# A minibinder on the strands and loops of a tetraphosphatase

The surface this binder covers is a stretch of β-strand and several neighboring loops on the asymmetrical bis(5'-nucleosyl)-tetraphosphatase from Bacillota. The binder is a helical protein of 76 residues. However plausible they seem, all structures and binding effects here are computed, not measured.

Target sequence: MRYEKSCGAVVFRQIGETWHVLLIRHERGHHISFPKGHVEPGENERQTAEREVLEETGIRVSVDMRFRAENRYMARPDVEKLVVFFVGIAGDQEPVAQQGEVAVAEWVDVDQAFERLTYEHDRRILRRALRYVRKGIAK

Starting binder: MASEEELAKMSPEELMKYWEENPGTTKFDPVLAQMKAFLEKGVVTKDQVLEIMDVFQENNPITIEEGERLREFLAQ

The two are predicted to dock like this:
């Protein structure tokens, strides 16, 4: 049994009362998801998440680690994977897809994002993350 | 998107192509049953089931419990 760990973020942008979320599609696949990637030697979870968002999308964000969502699954028959997501709120930035790795990086209206996301676990994470950021504003 | 009846008629190669083109659409339990049937009929070997399931999991992540059930099946 091998173990892998990745970190990423559900990154939001607010325009008025409308929330948008940062989604990507990799060059080598059809699935649409949040930016994330493997933990590198010497990195903590925050460093990994912020680096991967920057590398894959060009978006600079500081993550809020008080929101933490984990997804554990079998990535291959012999590989157990943990993915950790934090939340970030980006200002007025436009994404630039990482050449050669990311085919699409874009802000998507959150209502459309629920339909655009490929995997149910990502939709569940989005629902929790959206609730979290809306409550932060209400306070 | 293919129906359950259409998927049941597919070869291993056709299934792998379907999963690559349609990620996040296919449930584990029917696929495990299909692999058991292929193995029983001699269509695939256990090593080939591993390869086939590798493609499935790449496109349709499975739970830890589902992974345990797959490993138990392959150990028989």
């Amino acid at each position: 049994m091998r173990y892998e760990k990745s970190c990423g973020a559900v990154v939001f942008r607010q325009i008025g009362e409308t929330w948008h979320v940062l989604l990507i599609r990799h060059e080598r696949g059809h699935h649409i998801s949040f930016p994330k990637g493997h933990v590198e030697p010497g990195e903590n979870e925050r460093q990994t998440a912020e680096r991967e968002v920057l590398e894959e999308t060009g978006i600079r964000v500081s993550v809020d680690m008080r929101f933490r969502a984990e997804n554990r699954y079998m990535a291959r028959p012999d590989v157990e994977k943990l993915v950790v997501f934090f939340v970030g709120i980006a200002g007025d930035q436009e994404p630039v897809a990482q050449q050669g790795e990311v085919a699409v990086a874009e802000w998507v209206d959150v209502d459309q994002a629920f339909e655009r996301l490929t995997y149910e676990h990502d939709r569940r994470i989005l629902r929790r993350a959206l609730r979290y950021v809306r409550k932060g504003i209400a306070k | 998107m293919a129906s359950e009846e259409e998927l049941a008629k597919m070869s291993p190669e056709e299934l792998m192509k379907y999963w690559e083109e349609n990620p996040g659409t296919t449930k584990f339990d029917p696929v495990l049953a299909q692999m058991k049937a292929f193995l029983e009929k001699g269509v695939v070997t256990k090593d080939q089931v591993l390869e086939i399931m590798d493609v499935f999991q790449e496109n349709n992540p499975i739970t830890i419990e589902e992974g345990e059930r797959l490993r138990e099946f392959l150990a028989q």

In the starting model, the binder's Gln57 and Ile62 hydrogen-bond to the backbone of target Met74, and its Asp54 forms a salt bridge with target Arg76. Binder Pro23, Asn59, Pro61, Ile64 and Arg71 make further contacts. Each trial edits the parent sequence, meaning the best design so far, and is compared with it.

## The flanks of the interface

For this binder, Arg71Leu is predicted to hinder binding greatly. Arg71, in helix 5, packs against target Met1, and with leucine the complex cannot be modelled with confidence. Leucine ordinarily suits a methionine neighbor, so arginine's reach or charge may matter more than simple hydrophobicity. Arg71 stays.

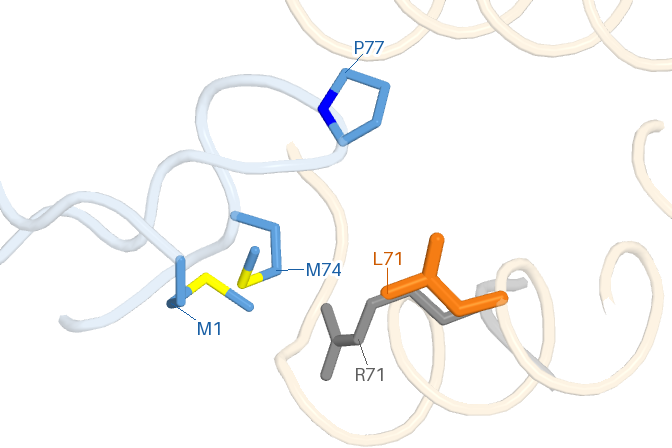
Arg71Leu, overlaid on the parent's pose near target Met1, Met74 and Pro77, with the old side chain gray, the new one orange and target residues blue. Here and below, any dashes link polar atoms that lie close in one sampled model; some don't hold up in repeat predictions, and the text doesn't count them.

In simulations of the complex, the Glu20Gln variant is predicted to bind far more favorably than the parent sequence. This helix 2 position only grazes target His30, before and after, while binder Asp54 gains packing against target Arg76. Removing a negative charge without changing size may help, but the contacts do not explain so large an effect. Gln20 is carried forward.

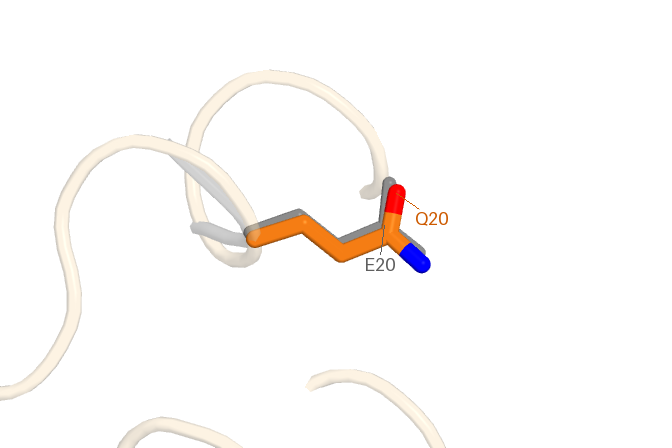
Glu20Gln, with no target residue close enough to be drawn.

Gly24His is likely a major setback for predicted binding. The glycine sits in a binder loop that brushes target Thr118 and Tyr119, and the variant has no reliable placement on the target. An imidazole ring may be too bulky for this space. The edit is dropped.

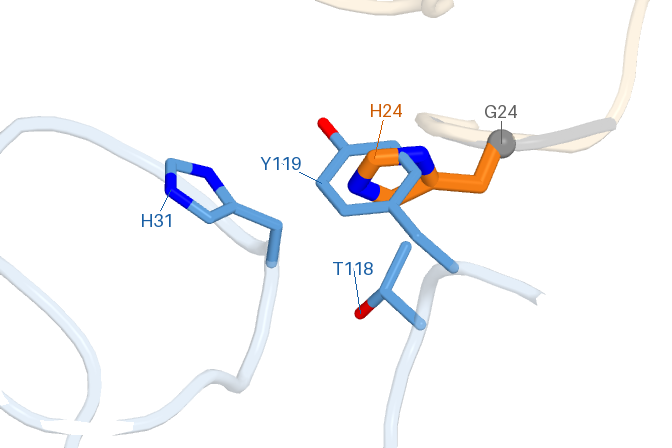
Gly24His, overlaid on the parent's pose near target His31, Thr118 and Tyr119.

Glu21Ser is predicted to hinder binding. Glu21, in helix 2, lightly touches target His30, whereas serine makes no lasting contact. The shorter side chain may fall out of reach, and serine also supports helices less well. Glu21 is retained.

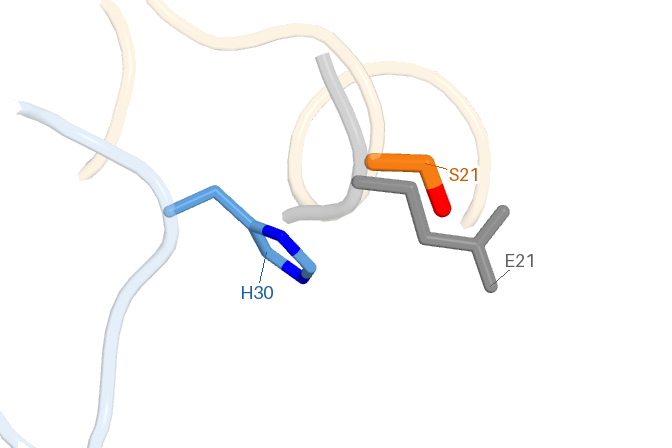
Glu21Ser beside target His30.

The Gln20Tyr + Pro61Leu variant is computed to bind far less favorably than the parent sequence. Binder Gln20 grazes target His30, and the loop residue Pro61 rests against target Tyr73 and Tyr119. The variant yields no dependable complex. Either the added aromatic bulk or the loss of proline's rigidity could be responsible, and neither edit is kept.

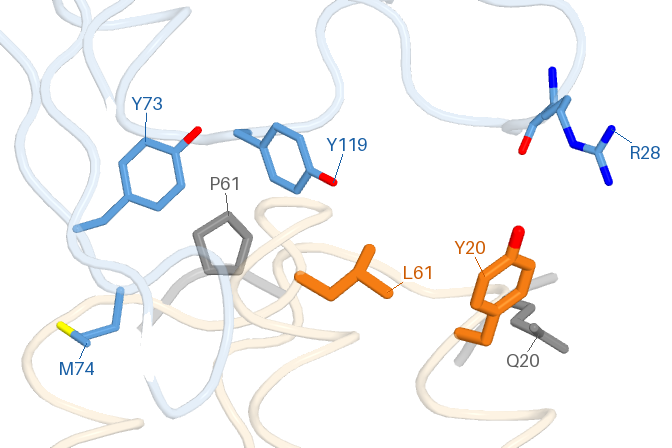
Gln20Tyr + Pro61Leu, overlaid on the parent's pose near target Arg28, Tyr73, Met74 and Tyr119.

## Helix 4 and the target's Arg76

Asp54Glu is likely an improvement in predicted binding. Aspartate at this helix 4 position packs against target Arg76 and Pro77 and forms a salt bridge with the arginine. Glutamate keeps the packing but loses the bridge, so ion pairing does not account for the gain. Its extra methylene may fit better, and glutamate is generally more at home in a helix. Glu54 joins the parent sequence.

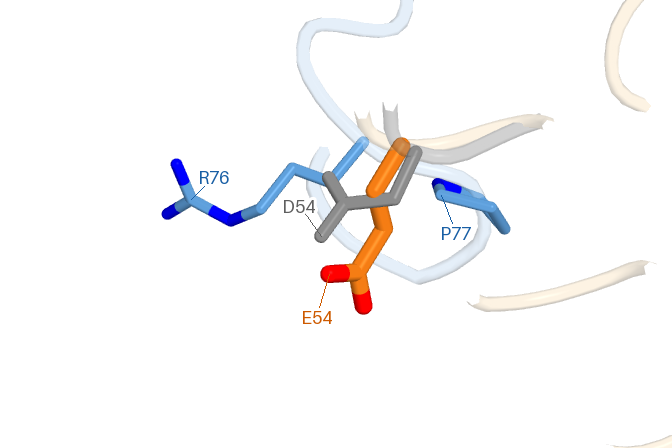
Asp54Glu beside target Arg76 and Pro77.

For this binder, Glu21Lys + Glu54Leu is expected to hinder binding severely. The pair reverses the charge beside target His30 and removes the carboxylate near target Arg76 and Pro77, and no trustworthy complex emerges. A more positive binder may be a poor match for a surface bearing arginine and histidines, although the two edits cannot be judged separately. Both glutamates stay.

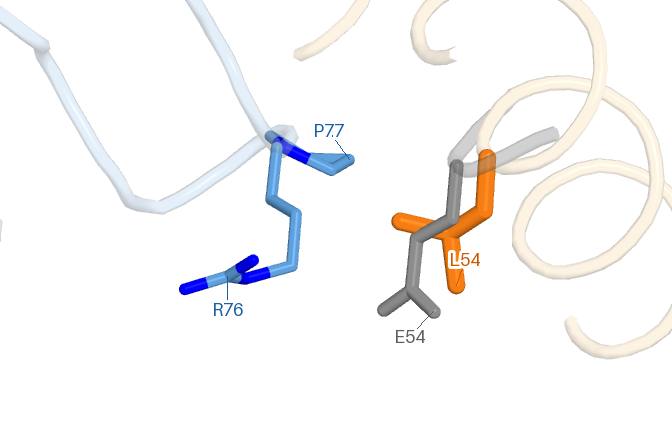
Glu54Leu beside target Arg76 and Pro77.

In simulations, the Gln57Asn variant is predicted to bind much less favorably than the parent sequence. From helix 4, Gln57 hydrogen-bonds to the backbone of target Met74 and Arg76 and packs against Arg76 and Pro77. Asparagine keeps the Met74 bond and the Arg76 packing, but loses the Arg76 bond and the Pro77 contact. Binder Pro23 also loses its packing on target His31, as does binder Glu54 on Arg76. The shorter amide seems unable to span the site, and the edit is discarded.

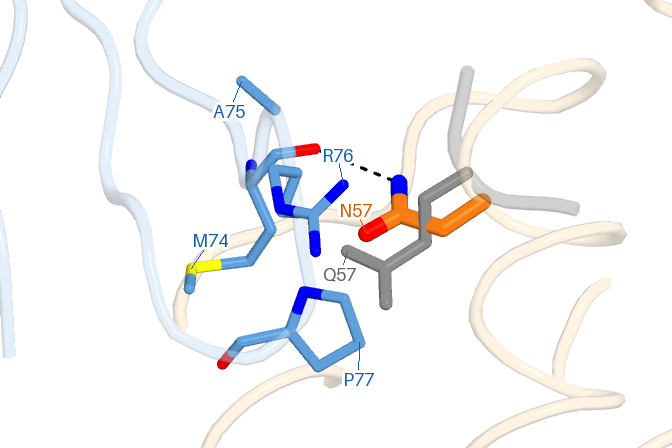
Gln57Asn beside target Met74, Ala75, Arg76 and Pro77.

Gln57Glu is likely a large setback for predicted binding. The variant cannot be placed confidently against the target backbone that glutamine engages. Glutamate has the same length, but its carboxylate cannot donate a hydrogen bond as an amide does. Taken with the asparagine result, this suggests that both reach and amide chemistry matter. Gln57 stays.

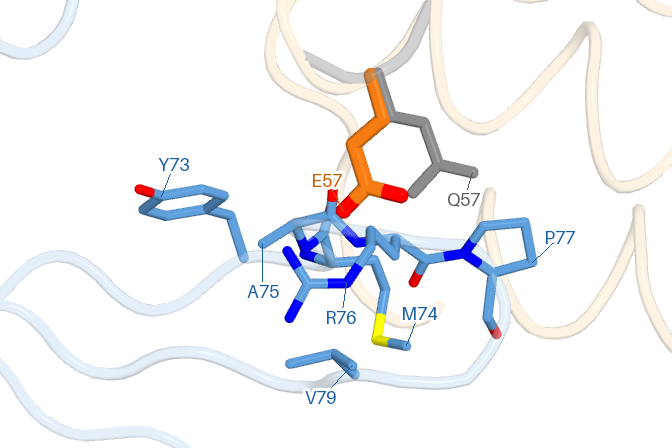
Gln57Glu, overlaid on the parent's pose near target Tyr73, Met74, Ala75, Arg76, Pro77 and Val79.

## Helix 5 and the binder's loops

Leu70His + Arg71Asn is predicted to hinder binding greatly. In the parent sequence these helix 5 residues pack against target Pro77 and Met1, respectively, while the variant's position on the target is uncertain. A polar ring may suit proline less well than leucine does, and asparagine lacks arginine's length and charge. Their shares of the loss are unknown, and neither is adopted.

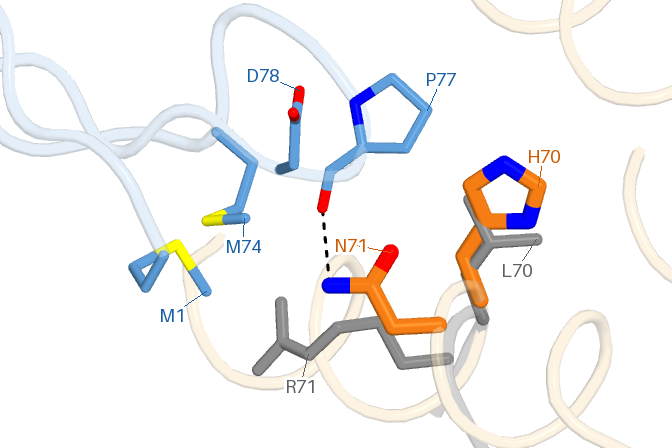
Leu70His + Arg71Asn near target Met1, Met74, Pro77 and Asp78.

In the modelled complex, the Gly24Ala variant is expected to bind about as favorably as the parent sequence. The added methyl turns the binder loop's glancing contact with target Thr118 and Tyr119 into packing, with no clear benefit. The site apparently has room for a small side chain, though not for histidine. The parent sequence keeps glycine.

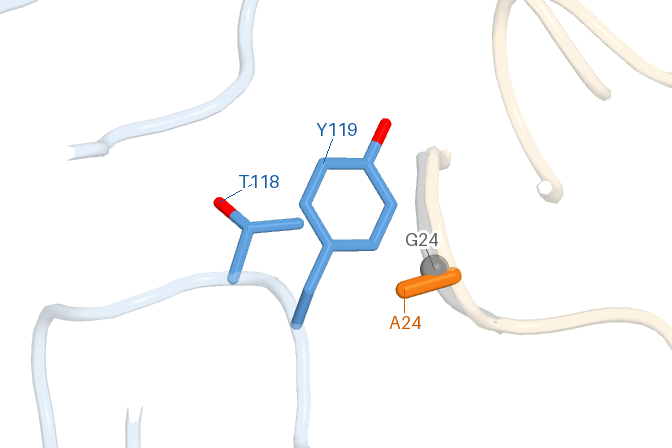
Gly24Ala beside target Thr118 and Tyr119.

Asp47Glu + Ile62Val is likely an improvement in predicted binding. Binder position 47, in helix 4, has no persistent target contact with either acid. In the loop, Val62 preserves isoleucine's packing and backbone-to-backbone hydrogen bond with target Met74, as a similar β-branched residue might. Binder Pro61 loses its packing against target Tyr73. These contacts do not explain the gain, and neither edit can be credited alone. Both are carried forward.

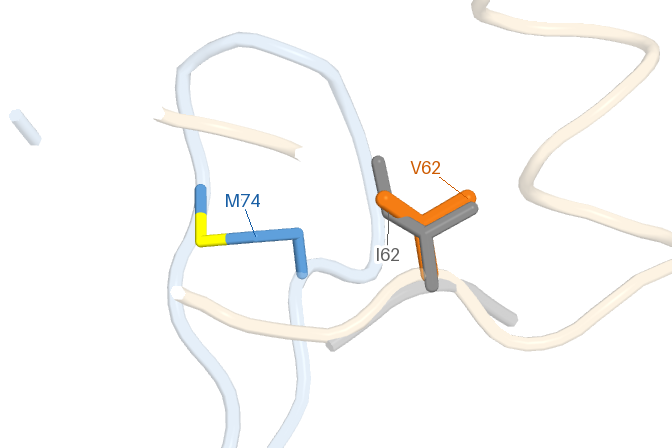
Ile62Val beside target Met74.

## Positions around the central strand

For this binder, Met53Leu is predicted to hinder binding. Either residue at this helix 4 position only skims target Pro77. However, binder Glu54 loses its packing against target Arg76, and binder Gln57 loses its hydrogen bond to that residue's backbone. Replacing a flexible chain with a branched one may shift these neighbors. Met53 stays.

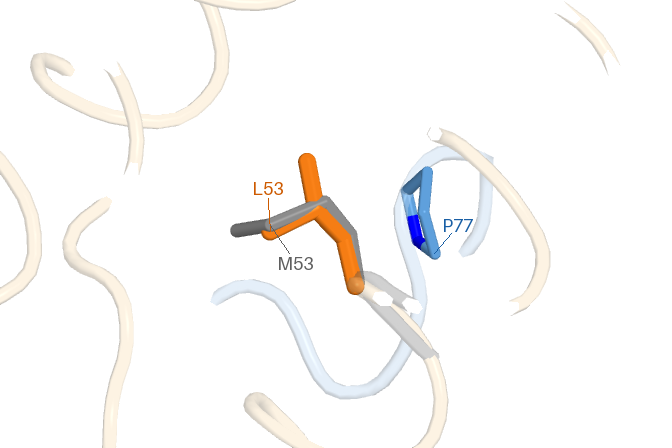
Met53Leu beside target Pro77.

The Pro23Thr + Arg71Val variant is computed to bind far less favorably than the parent sequence. The binder's loop residue Pro23 nestles against target His30, His31 and Thr118, and Arg71 meets target Met1. With both replaced, the model finds no convincing arrangement. A looser loop, a shorter side chain in helix 5, or both could be the cause. The pair is dropped.

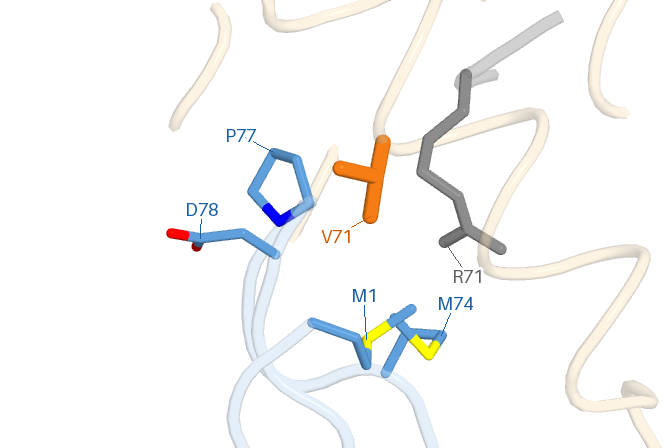
Arg71Val near target Met1, Met74, Pro77 and Asp78.

Pro23Asn is likely a major setback for predicted binding. Asparagine gains a hydrogen bond to the backbone of target Gly29 and still packs against His31, but gives up proline's contacts with His30 and Thr118. Binder Glu54 also loses its packing on target Arg76. The new bond apparently cannot replace a compact ring that both fills the site and restrains the loop. Pro23 is retained.

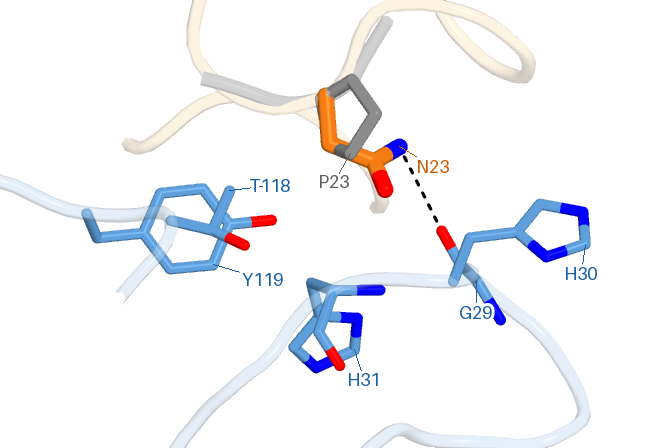
Pro23Asn near target Gly29, His30, His31, Thr118 and Tyr119.

Glu13Lys is predicted to be roughly binding-neutral. Neither residue at this helix 2 position makes sustained contact with the target, which probably explains why even a charge reversal is tolerated. The parent sequence is unchanged.

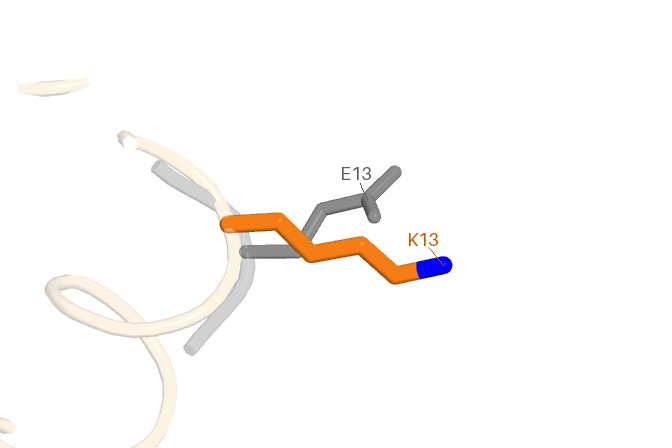
Glu13Lys, with no target residue close enough to be drawn.

In simulations, the Ile64Met variant is predicted to bind less favorably than the parent sequence. Both side chains pack from helix 5 against target Tyr73, Met74 and Glu80, and in the variant binder Glu54 and Glu58 even gain salt bridges with target Arg76. The contacts therefore do not explain the loss, although the stiffer isoleucine may fill the site at a lower entropic cost. Ile64 stays.

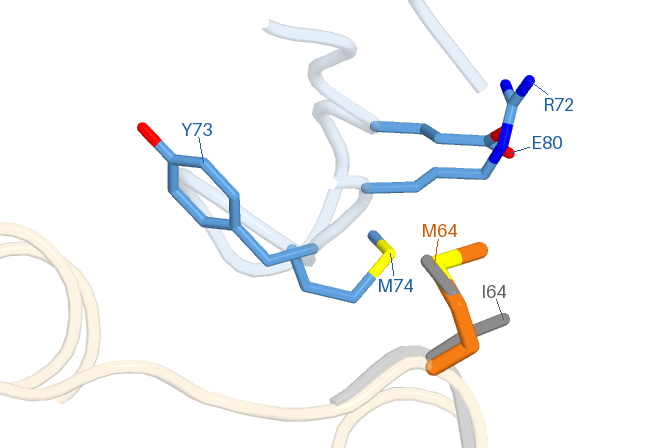
Ile64Met beside target Arg72, Tyr73, Met74 and Glu80.

## The assembled interface

The best design carries Glu20Gln + Asp47Glu + Asp54Glu + Ile62Val. It is predicted to bind far more favorably than the starting binder, and its interface is modelled with confidence.

Final binder: MASEEELAKMSPEELMKYWQENPGTTKFDPVLAQMKAFLEKGVVTKEQVLEIMEVFQENNPVTIEEGERLREFLAQ

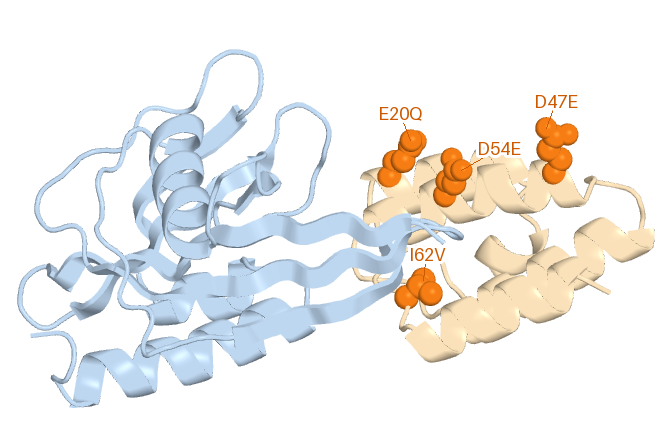
The whole final complex, with the target pale blue, the binder pale orange and the side chains that differ from the start as orange spheres.

## What this target wants from a binder

The predictions favor a binder that engages the target backbone from Met74 to Arg76. Binder position 57 calls for glutamine, with its full length and neutral amide. Position 62 pairs its backbone with target Met74, and either valine or isoleucine can pack there. Around this center, the models prefer Glu54 to aspartate against target Arg76 and Pro77, Met53 to leucine beside it, and Ile64 to methionine against target Tyr73, Met74 and Glu80. Binder Leu50 and Leu70 add nonpolar packing on target Pro77.

On the flanks, the predictions favor binder Pro23 against target His30, His31 and Thr118, glycine or alanine at position 24, glutamine at 20 and glutamate at 21. Binder Asn59 and Pro61 meet target Tyr119. The long, charged Arg71 is best left against target Met1, since every variant replacing it fares much worse in the models, though only leucine is tried alone.

The changes to avoid, by these predictions, are bulk at binder position 24, a shorter or charged residue at 57, and loss of the ring at 23. An added hydrogen bond or salt bridge is no guarantee of better predicted binding, which appears to depend more on the fit of the side chains already in place.